Client: The target is the flavodoxin-like domain of coenzyme F420H(2) oxidase from Methanothermobacter thermautotrophicus.

Target sequence: VTVIYDTMHHSTAMMAHAIAEGAMSEGADVRVYYLHEDDRSEIVKDILDSHAIALGAPAIYDEPYPSVGDLLMYLRGLKFNRTGQRRAMVFGSMGGRGGATGTMQKLLADAGFDVMEADEIYYVPNNEELDACFEAGRRLA

Starting nanobody, numbered sequentially: QLQLVESGGGLVQAGGSMRLSCAASRNIIGYSMGWHRQAPGKQRELVAKILYTWTRYADSVKGRFTISRDNTKNTVYLQMNSLKVEDTAVYYCAAYDIKYQEEYWGQGTQVTVSS

This is the structural model for those sequences.
């Protein structure tokens, strides 16, 4: 399982770690990437080797955060992933208005992923919402 | 290398309170921090863990213990209230870096609860 996120504050990072811990509890190999700092070539390589991915972004705008959008366009351009071979989930933290998770889900589906329901929260996630992220990570594994 | 140093342990009467501290040698933002304990003759067990604001507790300590952190001081705390004799153990601070799957441990601090 590959978990990829970008964030403007800690909220999306907390969700990414909770999802990763959930997947690890099912015995999955998990890698967590921070898109701002990590090498895109390594991220794409791990995505290709994974049966499931989780992709997260801050949901401050109606569109995906630019770095995440760039990754999604790259994955769509590869078009090698067939429906049902790789599962994907989307997550994000809402900062008042807008949510980009629906757009991200559509772009992942266009790239051939089997896309799960999004996990969206407003502002900073509480313990219950992070426990739900953990459970989503368990199902993604 | 991340170094962790526990303090605050000692002797306390049953029903009493005690706060443990874990000072880290550098920034702990992004680490999953936790407290574990090992009673004589028993296996080490998780007591509490915290990642940013996400906290989780062992059932045996829920409602009595509170984990917290101060990122400006690189310190994690364990507030222990309503202490019981069965809470007697060596308490260890731990840090987990999920990206590199690396664990760091402190040397431990003794907590003894007398009846």

Consultant: Every structure and outcome here is computed rather than measured, with effects judged by comparing predicted interfaces.

Client: With the starting nanobody as the reference, what do the swaps R56H and I98W do?

Consultant: The design ranks slightly lower, so neither stays. W98 reaches further, adding target V30 and a hydrogen bond to E21. H56 rests against target F134 but gives up the salt bridge to E21, a loss that may offset those gains.

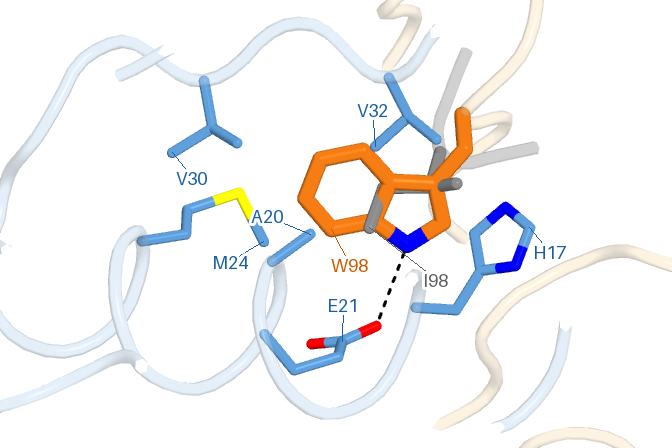
I98W beside target H17, E21, M24 and V30, with the old side chain gray, the new one orange and target residues blue. Each close-up shows one of several predicted models, with close polar atoms joined by dashes; a bond that most other predictions lack is treated as absent in the text.

Client: What about Y52W with T53V, in CDR2?

Consultant: That ranks lower and is dropped. Y52 lies against target H10, A13 and M14, while T53 only grazes the surface. The variant has no reliable placement, leaving the cause unclear.

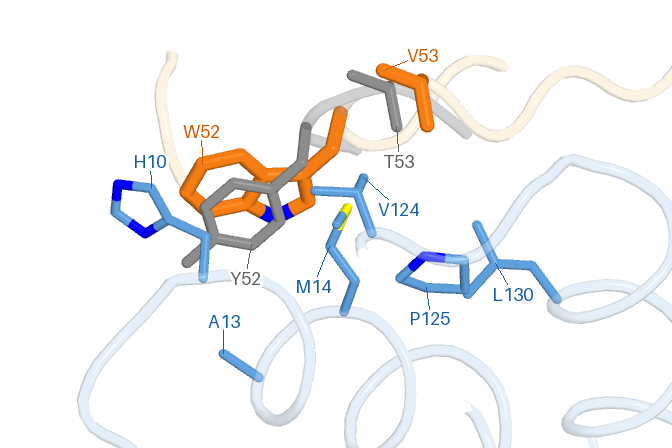
Y52W and T53V near target H10, A13, M14 and L130.

Client: And R56N with Q101V?

Consultant: This step is predicted to be harmful. Asparagine lacks the charge that pairs with target E21, and valine's side chain cannot hydrogen-bond to the backbone of target V30. Either could matter, but the new pose is uncertain.

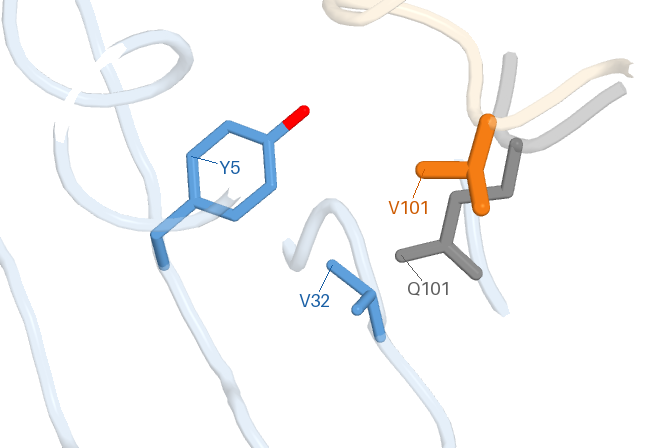
Q101V near target Y5 and V32, with the old binder overlaid on the new pose.

Client: Suppose Y52F, W54H, I98Y and Q101Y come together.

Consultant: They rank far lower, and the reference stands. Originally, W54 covers target A18, L130 and F134, and I98 nestles among target A20, M24 and V32. Resizing both may spoil these hydrophobic fits, though there is no dependable pose to confirm it.

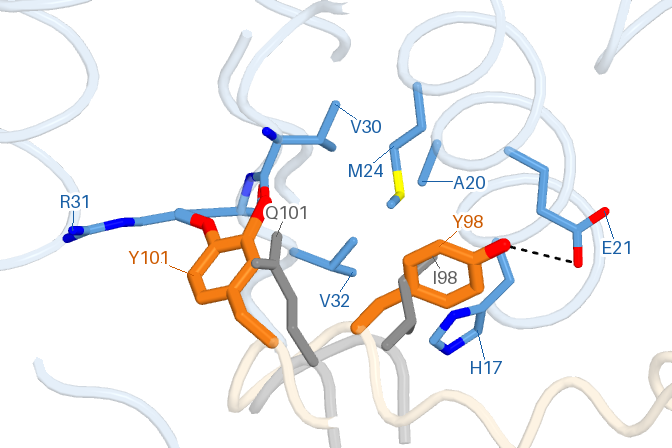
I98Y and Q101Y near target H17, M24, R31 and V32.

Client: How do L51Y and Q101R fare?

Consultant: They rank higher and become the reference. Leucine meets only target H17, whereas tyrosine's broad ring also reaches M14. R101 exchanges a hydrogen bond to the target backbone for a salt bridge with D29, despite the positive R31 nearby. Either swap could be responsible.

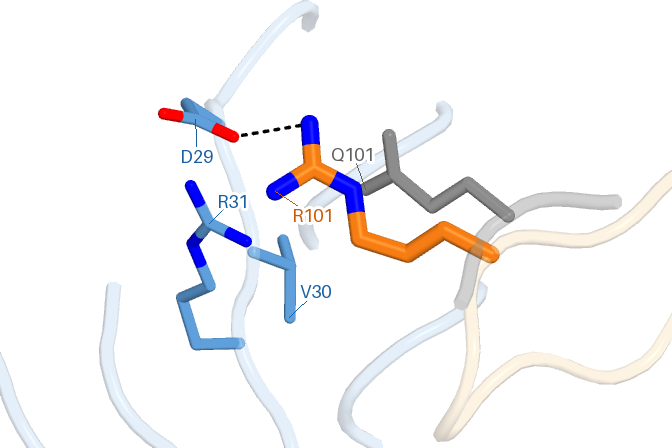
Q101R beside target D29, V30 and R31.

Client: What comes of Y51L, T53D, Y96L and R101A?

Consultant: The combination ranks far lower and is discarded. L51 loses target M14 and A101 loses target D29, plausibly undoing the previous gain. L96 still touches target M24, while D53 brings a charge with no evident partner.

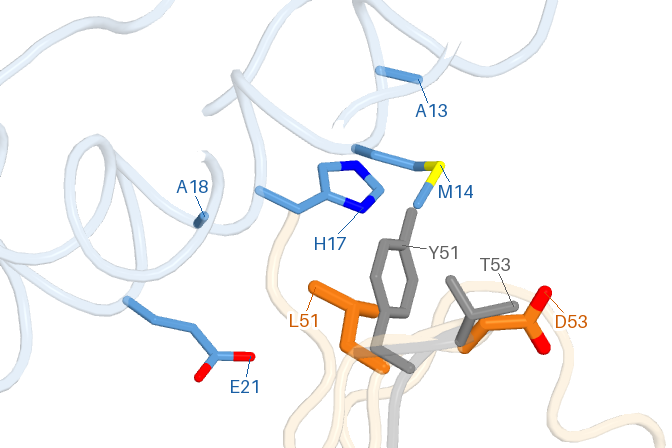
Y51L and T53D near target M14, H17 and E21.

Client: And D97N with K99R, in CDR3?

Consultant: These are predicted to be helpful, and both join the reference. K99 pairs only with target D38. Arginine's wider charged group spans E37 and D38, and its side chain lies along target V32 and Y34. That seems the likelier cause, since position 97 makes no lasting contact, but the swaps are not separated.

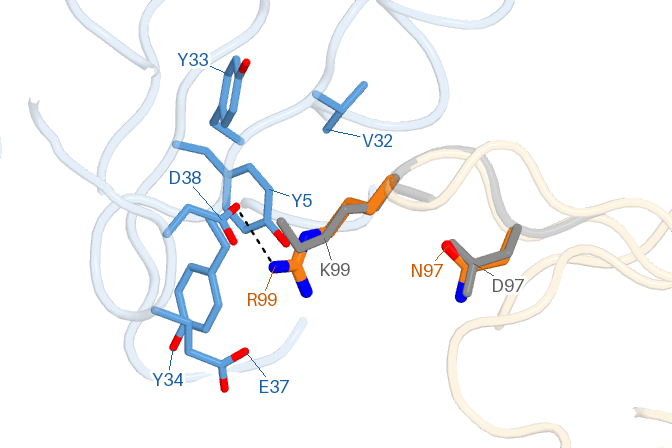
K99R and D97N with target V32, Y34, E37 and D38.

Client: What happens with I29E and Y96F?

Consultant: They are predicted to be harmless but bring no gain, so the reference holds. Binder position 29 stays out of contact, and F96 meets target M24 as tyrosine does, suggesting the hydroxyl is dispensable. Elsewhere, R56 leaves target E21 for F134.

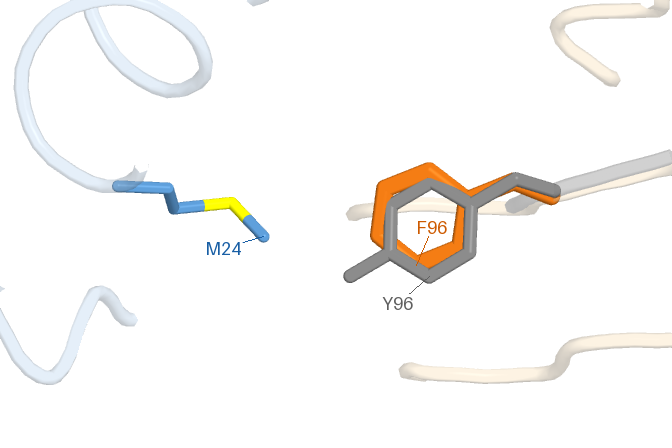
Y96F beside target M24.

Client: What if I29E and Y96F come with Y31D and E103K?

Consultant: This step ranks higher, and all four enter the reference. The comparison points to Y31D, E103K or both in this setting, yet neither position holds a target contact before or after. R56 now forms a salt bridge with target D131, so the benefit may be indirect.

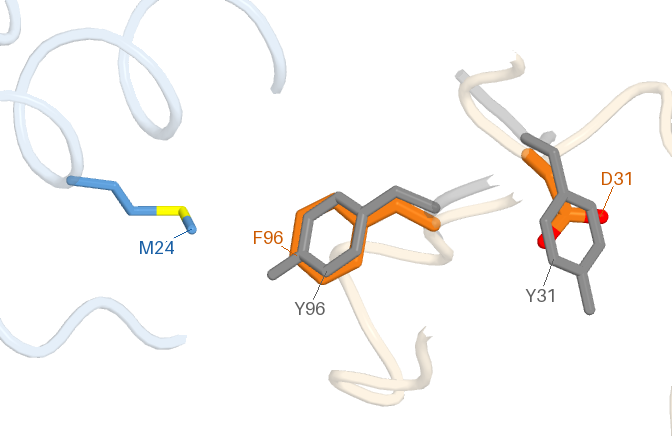
Y96F and Y31D with target M24.

Client: How about M33V and Y100R?

Consultant: The ranking is essentially unchanged, and neither is kept. Binder position 33 has no persistent contact either way, and R100 loses only tyrosine's faint brush with target E37.

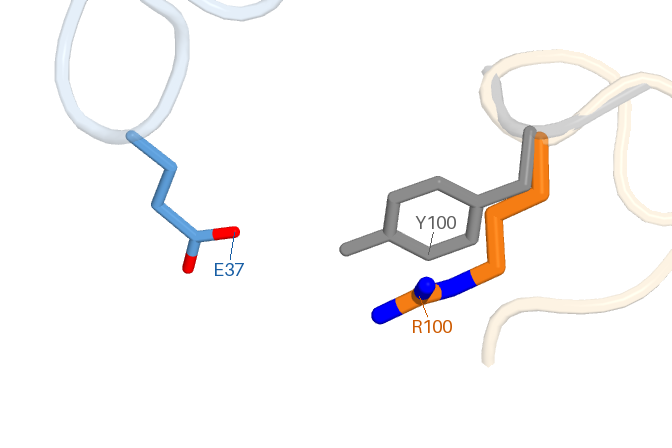
Y100R with target E37.

Client: And S32E plus F96W?

Consultant: They rank level with the reference, which stays. Where serine hardly reaches the target, E32 hydrogen-bonds to H17, and W96 extends from target M24 to H17 and E21. However, E32 sits near the negative target E21, and repulsion may cancel the added contact.

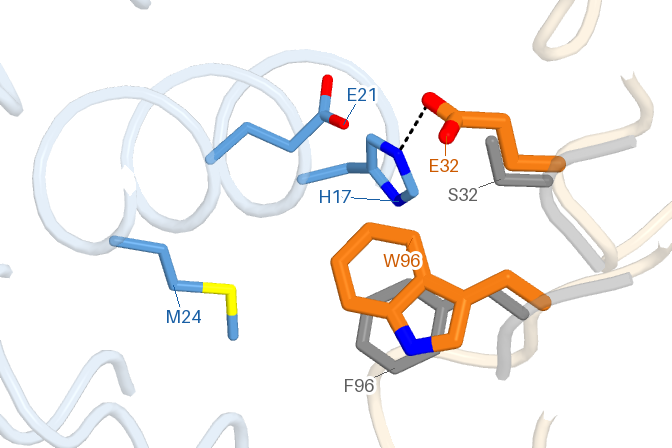
F96W and S32E beside target H17, E21 and M24.

Client: What do S32T and K49H do?

Consultant: The pair is predicted to be harmful. T32 remains as marginal as serine, while H49 replaces the salt bridge to target E21 with a hydrogen bond. Mostly neutral histidine is probably a poorer partner for that carboxylate, and the reference is retained.

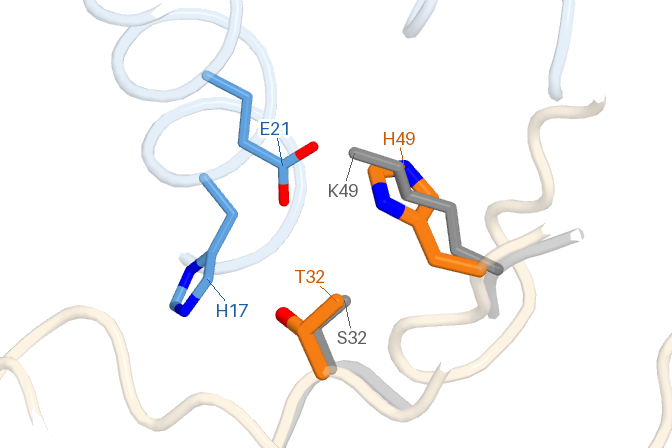
K49H and S32T beside target H17 and E21.

Client: Where does Y51N with R56V land?

Consultant: It ranks far lower. N51 hydrogen-bonds to target H17 but loses the ring's packing against M14 and H17. Short, uncharged V56 holds neither target D131 nor F134. Both losses may contribute.

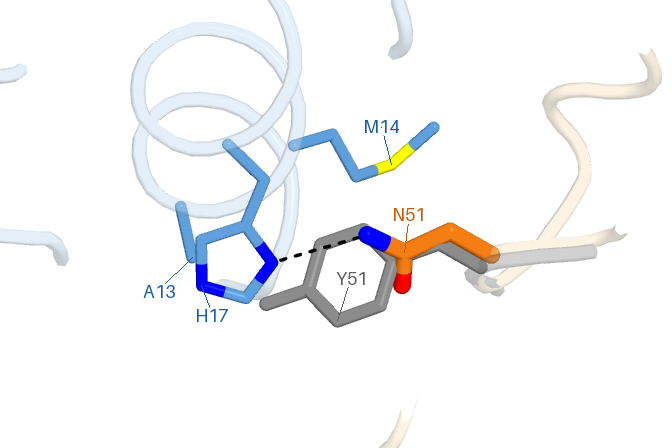
Y51N near target A13, M14 and H17.

Client: And R56M with R101K?

Consultant: This ranks lower than the reference. K101 preserves the salt bridge to target D29 and adds a hydrogen bond to V30's backbone, whereas M56 lets go of target D131 and F134. That makes position 56 the likelier culprit.

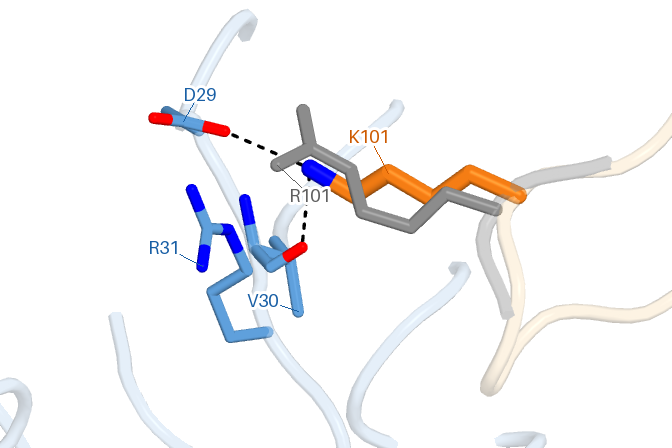
R101K beside target D29, V30 and R31.

Client: What about T53F and I98W?

Consultant: Together they are predicted to be very harmful. F53 turns a glancing touch into packing against target M14, N126 and L130, and W98 adds target E21 and V30. But T55 loses its backbone hydrogen bond to target N127, and F96 loses target M24. The extra bulk may displace its neighbors.

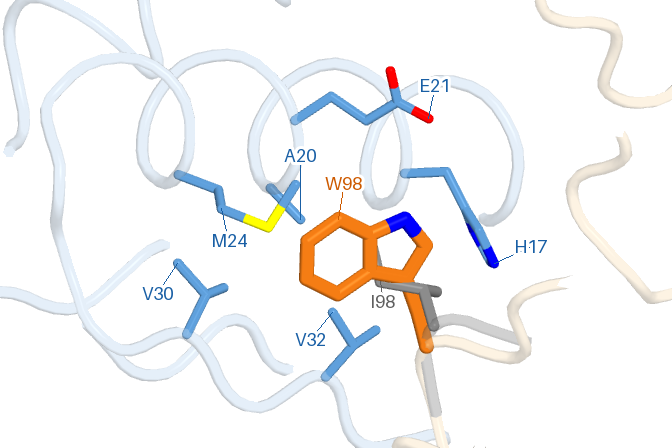
I98W among target H17, A20, E21, M24, V30 and V32.

Client: How does Y51L with W54N compare?

Consultant: It ranks far lower. N54 hydrogen-bonds to target N127 and D131 and still touches L130, but gives up tryptophan's coverage of H17, A18, E21 and F134. L51 also loses target M14. Polar contacts apparently cannot make up for losing both rings.

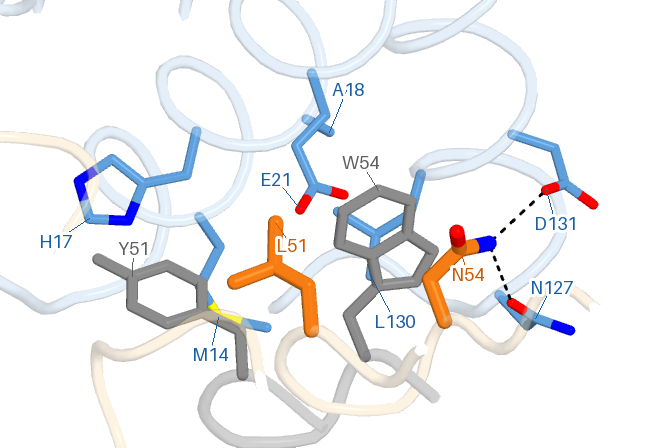
W54N and Y51L near target M14, H17, N127 and D131.

Client: And T53V with R99M?

Consultant: That step is predicted to be harmful. V53 only skims the target, as threonine does. M99 still lies along target Y5, V32 and Y34 but cannot form salt bridges with E37 and D38, suggesting that charge matters here.

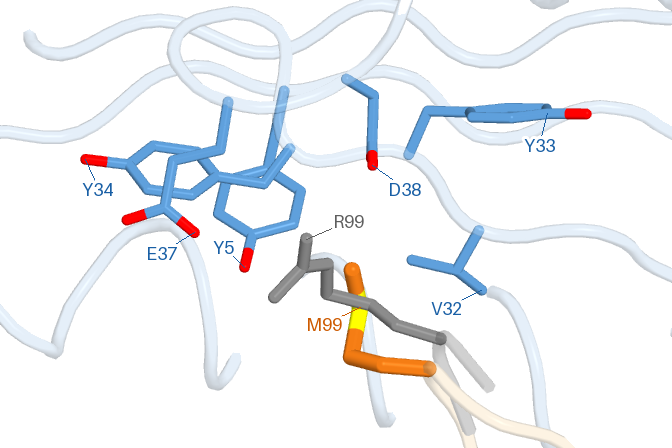
R99M beside target Y5, Y34, E37 and D38.

Client: What follows from Y51I, I98L, R99K and R101L?

Consultant: The result ranks far lower. It removes the ring over target M14 and H17, reshapes the side chain against A20 and V32, and replaces the arginines facing D29, E37 and D38. The modelled placement is too doubtful to apportion blame.

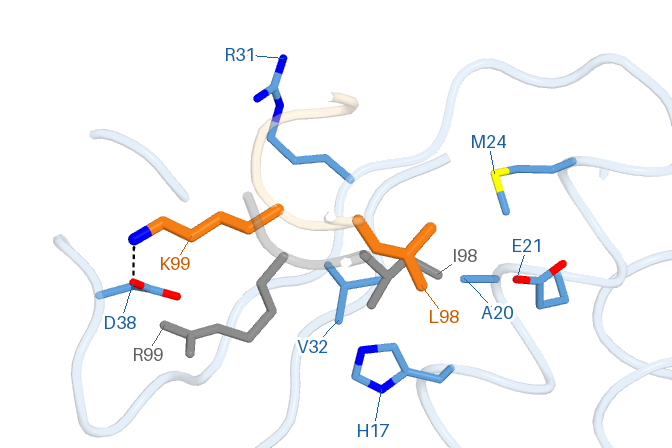
I98L and R99K near target H17, M24, V32 and D38.

Client: Which design is best overall?

Consultant: The reference carrying I29E, Y31D, L51Y, Y96F, D97N, K99R, Q101R and E103K. It ranks far higher than the start, with moderate confidence in its predicted interface.

Its sequence: QLQLVESGGGLVQAGGSMRLSCAASRNIEGDSMGWHRQAPGKQRELVAKIYYTWTRYADSVKGRFTISRDNTKNTVYLQMNSLKVEDTAVYYCAAFNIRYREKYWGQGTQVTVSS

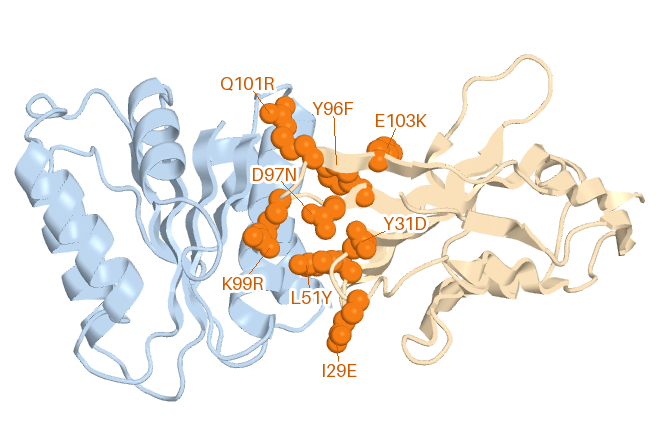
The final complex, with the target pale blue, the binder pale orange and side chains that differ from the start as orange spheres.

Client: So what does this target want from a binder?

Consultant: The predictions favor aromatic side chains in CDR2 against the target's helices: Y51 and Y52 around target M14, and W54 spanning target H17, A18, L130 and F134, with T55's backbone bonded to target N127. In CDR3, they favor compact, hydrophobic I98 against target A20, M24 and V32, with phenylalanine or tyrosine at 96.

Around that center, they favor positive side chains facing target acids: K49 with E21, R56 with D131, R99 with E37 and D38, and R101 with D29. They disfavor designs that remove those charges, shrink the rings at 51 and 54, or add bulk at 53 and 98, even when new contacts appear. Because the swaps come in groups, each single-position preference remains an inference.